The target is a DUF1659 domain-containing protein from Clostridium.

Target sequence: MINAIKKSSAVILTYKVGVDKKGEDVFSSQRFSKVNKAATEEEIYNFAKAMENLLAYPLYEVKRAEDFSIVKA

Starting nanobody binder, numbered sequentially: QGQLVESGGGLVQPGGSLRLSCADAGDTFSIFSMAWYRQAPGKERELVARIWSLGSIEYADFVKGRFTISRDNAKSTLYLQMNSLKPEDTAMYYCARSDLDGPTVRYWGQGTRVTVSA

The two are predicted to dock like this:
Amino acid sequence: MINAIKKSSAVILTYKVGVDKKGEDVFSSQRFSKVNKAATEEEIYNFAKAMENLLAYPLYEVKRAEDFSIVKA
Amino acid sequence: QGQLVESGGGLVQPGGSLRLSCADAGDTFSIFSMAWYRQAPGKERELVARIWSLGSIEYADFVKGRFTISRDNAKSTLYLQMNSLKPEDTAMYYCARSDLDGPTVRYWGQGTRVTVSA
């Protein structure tokens, strides 16, 4: 039997941090690698909103990145 | 900046259990990594357990499944359930909070004493 085993889960938050001299948005990202593999999307979103409030930059994107191993049982 | 207040320490027989609590008055409790450290007389302060904002947990090797860290973000409270206590667990236990979700401790509580009497 071939299975996918979740190895890691990470969250990437991207913020709008300014505008360049051409008038285009400037973004910055922050990666959080210490994420419970069972964390729900609601928990991740609530974390992201709390970070937005603390940093006072508008949140542009919340991503979850996960790695899996493909293995034969 | 919130103040960390520990409670729940005391005198207990070997094999006994204690539950430590750490209240944090801050509104942003949910975004900080939190930890328990301990310091026995004559020893350096050492990590017992850490819980990250998104739920990842780390335990020191000496815990060996006896302790459980948890947090209640609605109550801004960190917990340590200690079971199967041994005399070598005797120490001051400190609540610790990082600055944001990182490993570096920025704030310490005053500590709560745990004594496990053989």

All structures and binding changes here come from computer modelling of the interface, not from measurement.

## Step 1: I31V and G55Y

Does pairing I31V with G55Y in the binder reduce binding to the target?

Prediction: No, it increases it, and this design becomes the reference, the best so far. In CDR1, the smaller V31 keeps target A50 and M51 but gives up F47 and L54. In CDR2, Y55 retains glycine's backbone hydrogen bond to target N36 and adds packing against N36 and E43. Binder L100 gains target M51, while binder D101 loses target F32. Neither substitution can be credited alone.

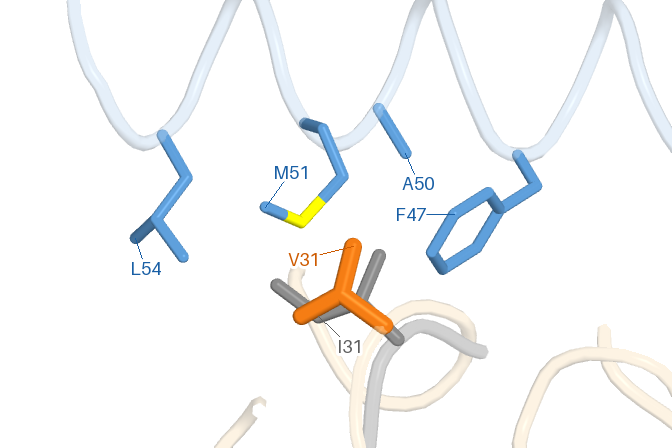
I31V beside target F47, A50, M51 and L54, with the old side chain gray, the new one orange and target residues blue. These views use one predicted model apiece and draw its polar contacts as dashes; the text goes by what most predictions agree on, which may be fewer bonds.

## Step 2: L54E

How would binding shift if the binder took on L54E?

Prediction: It would likely weaken sharply, so the reference stays. L54 in CDR2 nestles among target V11, V35, I44 and F47, and its backbone hydrogen-bonds to that of N36. The variant has no reliable placement, probably because burying a charge among nonpolar residues is costly.

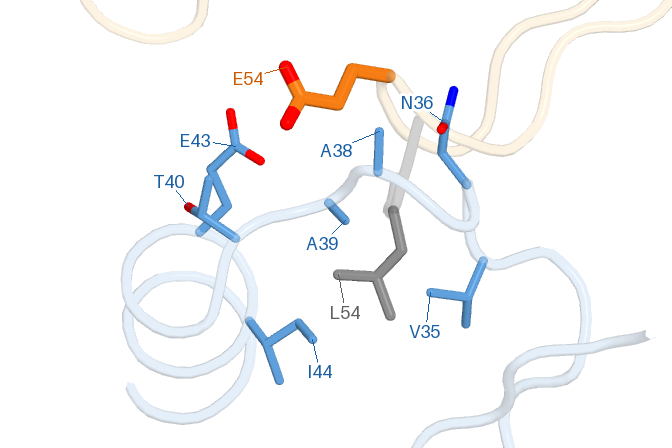
L54E overlaid on the reference pose, near target V35, N36, E43 and I44.

## Step 3: S30Y

Is S30Y worth making in the binder?

Prediction: Probably not; binding is expected to fall, and serine stays. S30 in CDR1 only grazes target F47 and A50. Tyrosine rests against A50, but binder L100 loses target L54, suggesting that bulk here disturbs packing elsewhere.

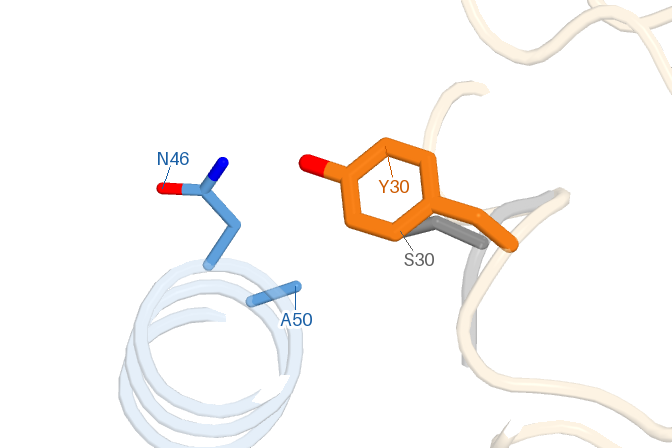
S30Y beside target N46 and A50.

## Step 4: Y55N and S56Y

Which word fits binding with Y55N and S56Y: stronger or weaker?

Prediction: Neither; about equal, so the reference stands. Binder N55 keeps its hydrogen bond and packing with target N36 but loses E43. Binder Y56 touches target K34 and V35, as serine does, and binder D101 regains target F32. The substitutions could each be neutral, or could cancel.

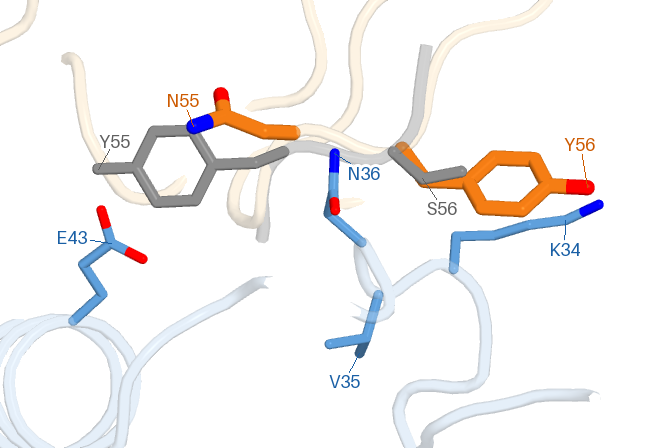
Y55N and S56Y with target K34, V35, N36 and E43.

## Step 5: Y55H and D101T

Does combining Y55H with D101T reduce binding?

Prediction: Yes, greatly, and both are dropped. In the reference, binder Y55 lies against target N36 and E43, and D101 in CDR3 hydrogen-bonds to target Q30. No dependable complex emerges for the variant. The smaller ring, the lost carboxylate or both could be responsible.

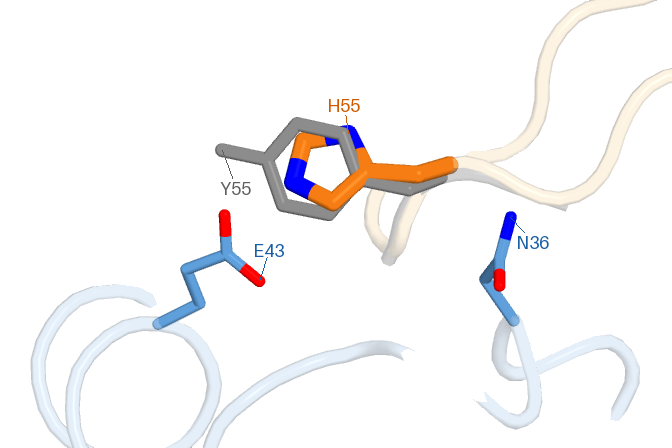
Y55H beside target N36 and E43.

## Step 6: V31D

How would binding respond to V31D?

Prediction: It would likely weaken severely, so valine remains. Binder V31 sits against A50 and M51 on a target helix, and the variant cannot be placed with confidence. This nonpolar patch probably offers aspartate nothing to replace the water around its charge.

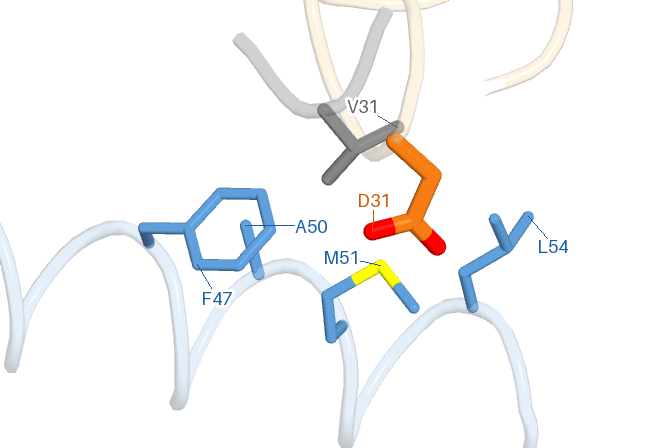
V31D overlaid on the reference pose, near target F47, A50, M51 and L54.

## Step 7: W52F and Y55G

Are W52F and Y55G worth making together?

Prediction: Probably not; binding is expected to fall steeply, and neither is kept. W52 in CDR2 leans on target K34, while binder Y55 covers target N36 and E43. The variant finds no convincing fit. Shrinking one aromatic side chain and removing another plausibly strips away packing, though their shares are unknown.

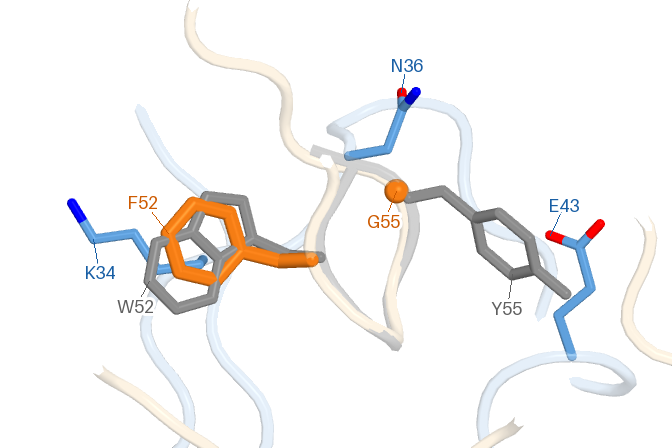
W52F and Y55G with target K34, N36 and E43.

## Step 8: L54S

Is the L54S variant's binding stronger or weaker?

Prediction: Much weaker, so leucine stays. No trustworthy bound structure emerges. Serine is small and polar, and probably cannot fill leucine's place among target V11, V35, I44 and F47. Because it is uncharged, the loss with L54E likely reflects missing hydrophobic packing too.

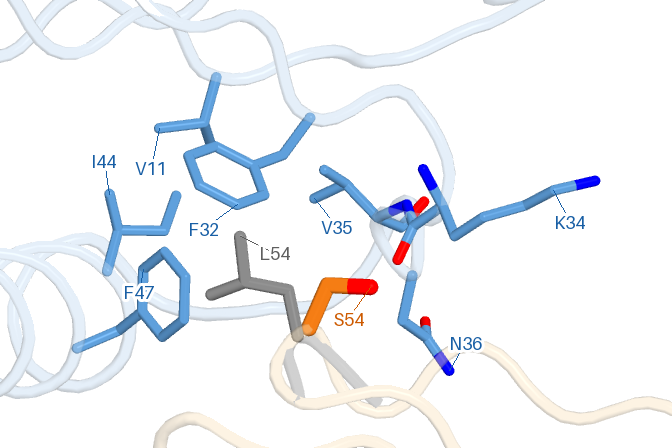
L54S overlaid on the reference pose, near target V11, V35, I44 and F47.

## Step 9: S56Y

Does S56Y alone reduce binding?

Prediction: No, it increases it, and Y56 joins the reference. This CDR2 position touches target K34 and V35 before and after, so its partners alone do not explain the gain. The ring may cover them more fully, including the hydrocarbon stretch of lysine. The result suggests that Y55N offsets this benefit in step 4.

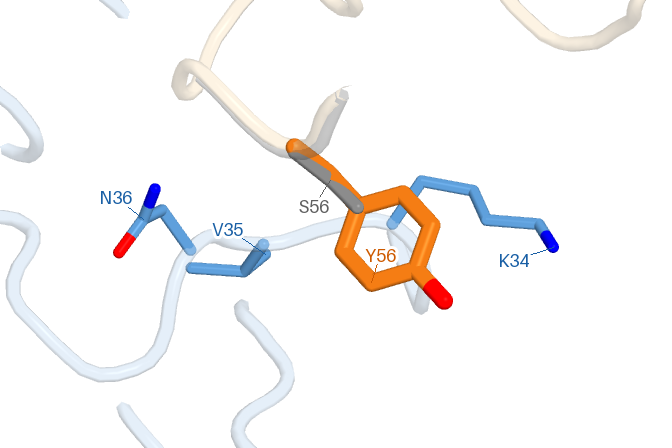
S56Y beside target K34, V35 and N36.

## Step 10: S53P

How would binding shift if the binder took on S53P?

Prediction: It would probably strengthen, and P53 is carried forward. Like serine, proline meets target F47, while neighbouring binder L54 now also reaches target E43. Proline restricts the backbone and may hold CDR2 in a favorable shape, while its nonpolar ring may suit phenylalanine.

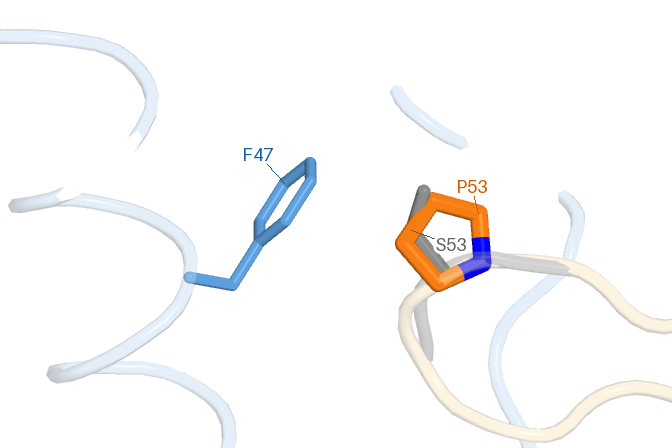
S53P beside target F47.

## Step 11: Y55N

Is Y55N worth making on its own?

Prediction: Probably not; binding is expected to fall, so tyrosine stays. Asparagine preserves the backbone hydrogen bond to target N36 but loses the packing against N36 and E43. Binder V31 picks up target F47, which does not make up the difference. The tyrosine ring appears to contribute beyond the backbone bond.

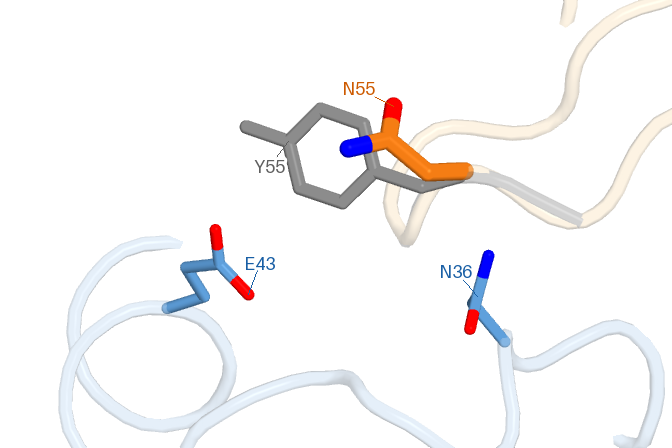
Y55N beside target N36 and E43.

## Step 12: P53I and Y56T

Which describes binding with P53I and Y56T: stronger or weaker?

Prediction: Far weaker, leaving the reference unchanged. Binder P53 contacts target F47, and binder Y56 contacts target K34 and V35, but the variant's placement is uncertain. Losing proline's compact rigidity, tyrosine's broad surface or both could account for this.

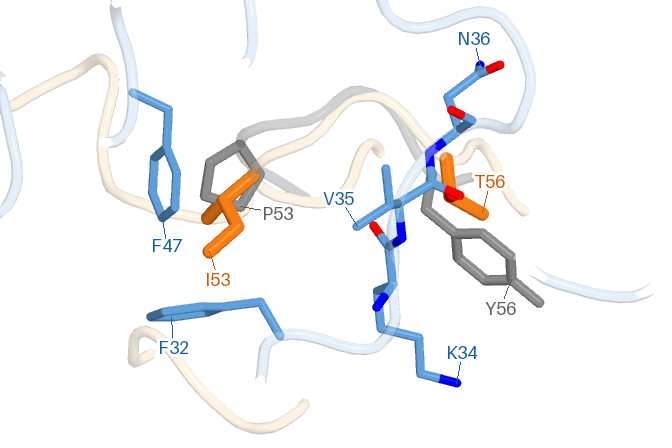
P53I and Y56T with target F32, K34, V35, N36 and F47.

## Step 13: P53K

Does P53K reduce binding?

Prediction: Yes, by a wide margin, and proline remains. Lysine still touches target F47, and both it and binder L54 gain target F32, but binder L54 loses target E43. A long, charged side chain probably suits these aromatic neighbours poorly, despite the new contacts.

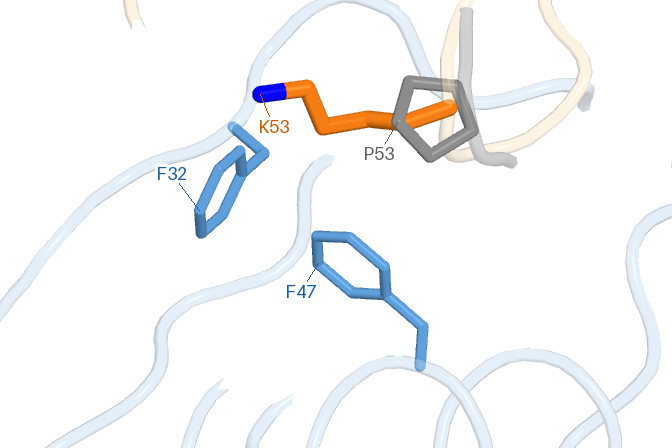
P53K beside target F32 and F47.

## Step 14: L54H

How would binding change with L54H?

Prediction: It would likely weaken drastically, so leucine is retained. Binder L54 now contacts target V11, V35, E43, I44 and F47, whereas histidine yields no credible arrangement. Its flat, polar ring presumably mismatches this largely hydrophobic pocket, suggesting that bulk alone is insufficient.

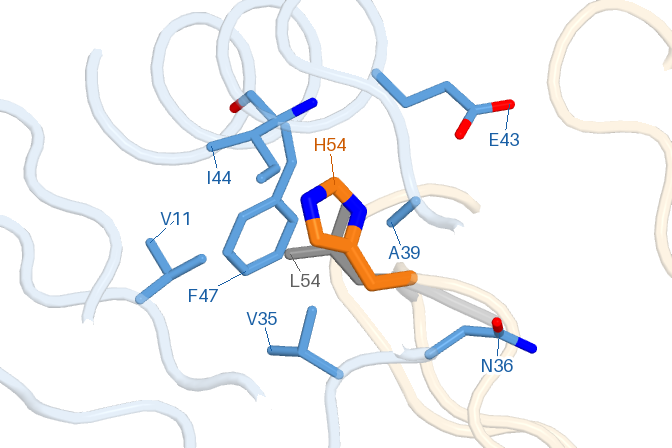
L54H overlaid on the reference pose, near target V11, V35, E43, I44 and F47.

## Step 15: W52D and Y56N

Is it worth combining W52D and Y56N?

Prediction: Probably not; a large loss of binding is expected, and both are discarded. Binder W52 and Y56 both press against target K34, with Y56 also meeting V35. The variant cannot be positioned reliably. Aspartate could in principle pair with lysine, but these small polar residues together seem unable to replace the aromatic surfaces.

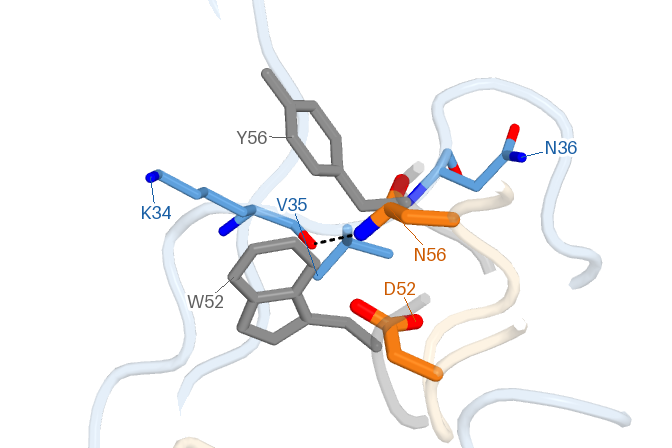
W52D and Y56N with target K34, V35 and N36.

## Step 16: P53E

Is the P53E variant's binding stronger or weaker?

Prediction: Weaker, so proline stays. Glutamate keeps target F47 and adds F32, while binder L54 loses target E43. The penalty is milder than with lysine, but losses with both charges suggest a preference for a compact, uncharged residue.

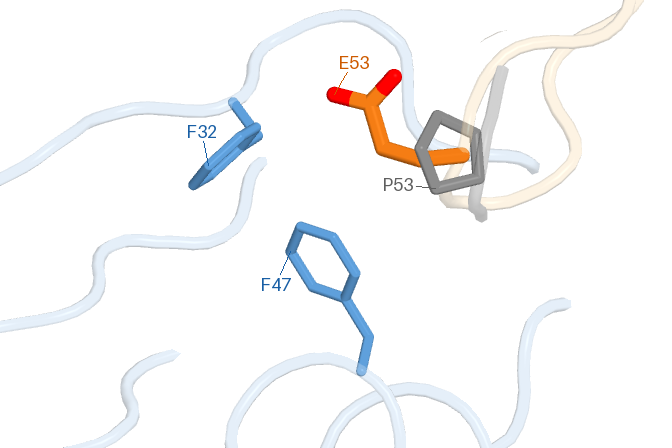
P53E beside target F32 and F47.

## What this target wants

The best design carries I31V, S53P, G55Y and S56Y. It is predicted to bind far better than the start, with moderate confidence in its modelled interface.

Final sequence: QGQLVESGGGLVQPGGSLRLSCADAGDTFSVFSMAWYRQAPGKERELVARIWPLYYIEYADFVKGRFTISRDNAKSTLYLQMNSLKPEDTAMYYCARSDLDGPTVRYWGQGTRVTVSA

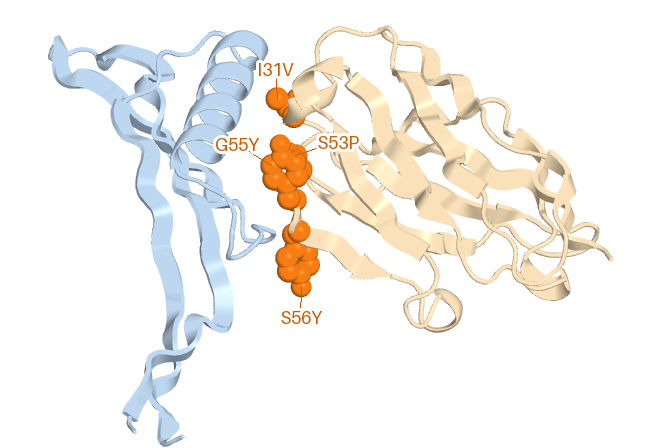
The final complex, with the target pale blue, the binder pale orange and the substituted side chains as orange spheres.

The predictions favor an interface centred on CDR2. Binder L54 fills the pocket formed by target V11, V35, I44 and F47, with a compact proline beside it at 53. Aromatic side chains are favored at binder 52, 55 and 56, covering target K34, V35, N36 and E43. Backbone hydrogen bonds from binder 54 and 55 to target N36 accompany this packing, as does a salt bridge from binder E58 to target K34, whose contribution is untested. Nonpolar binder V31 and L100 cover the target helix at A50, M51 and L54.

In the binder, the predictions argue against polar or charged residues at 54, charge at 53, aspartate at 31, tyrosine at 30, and trading the CDR2 aromatics for smaller side chains.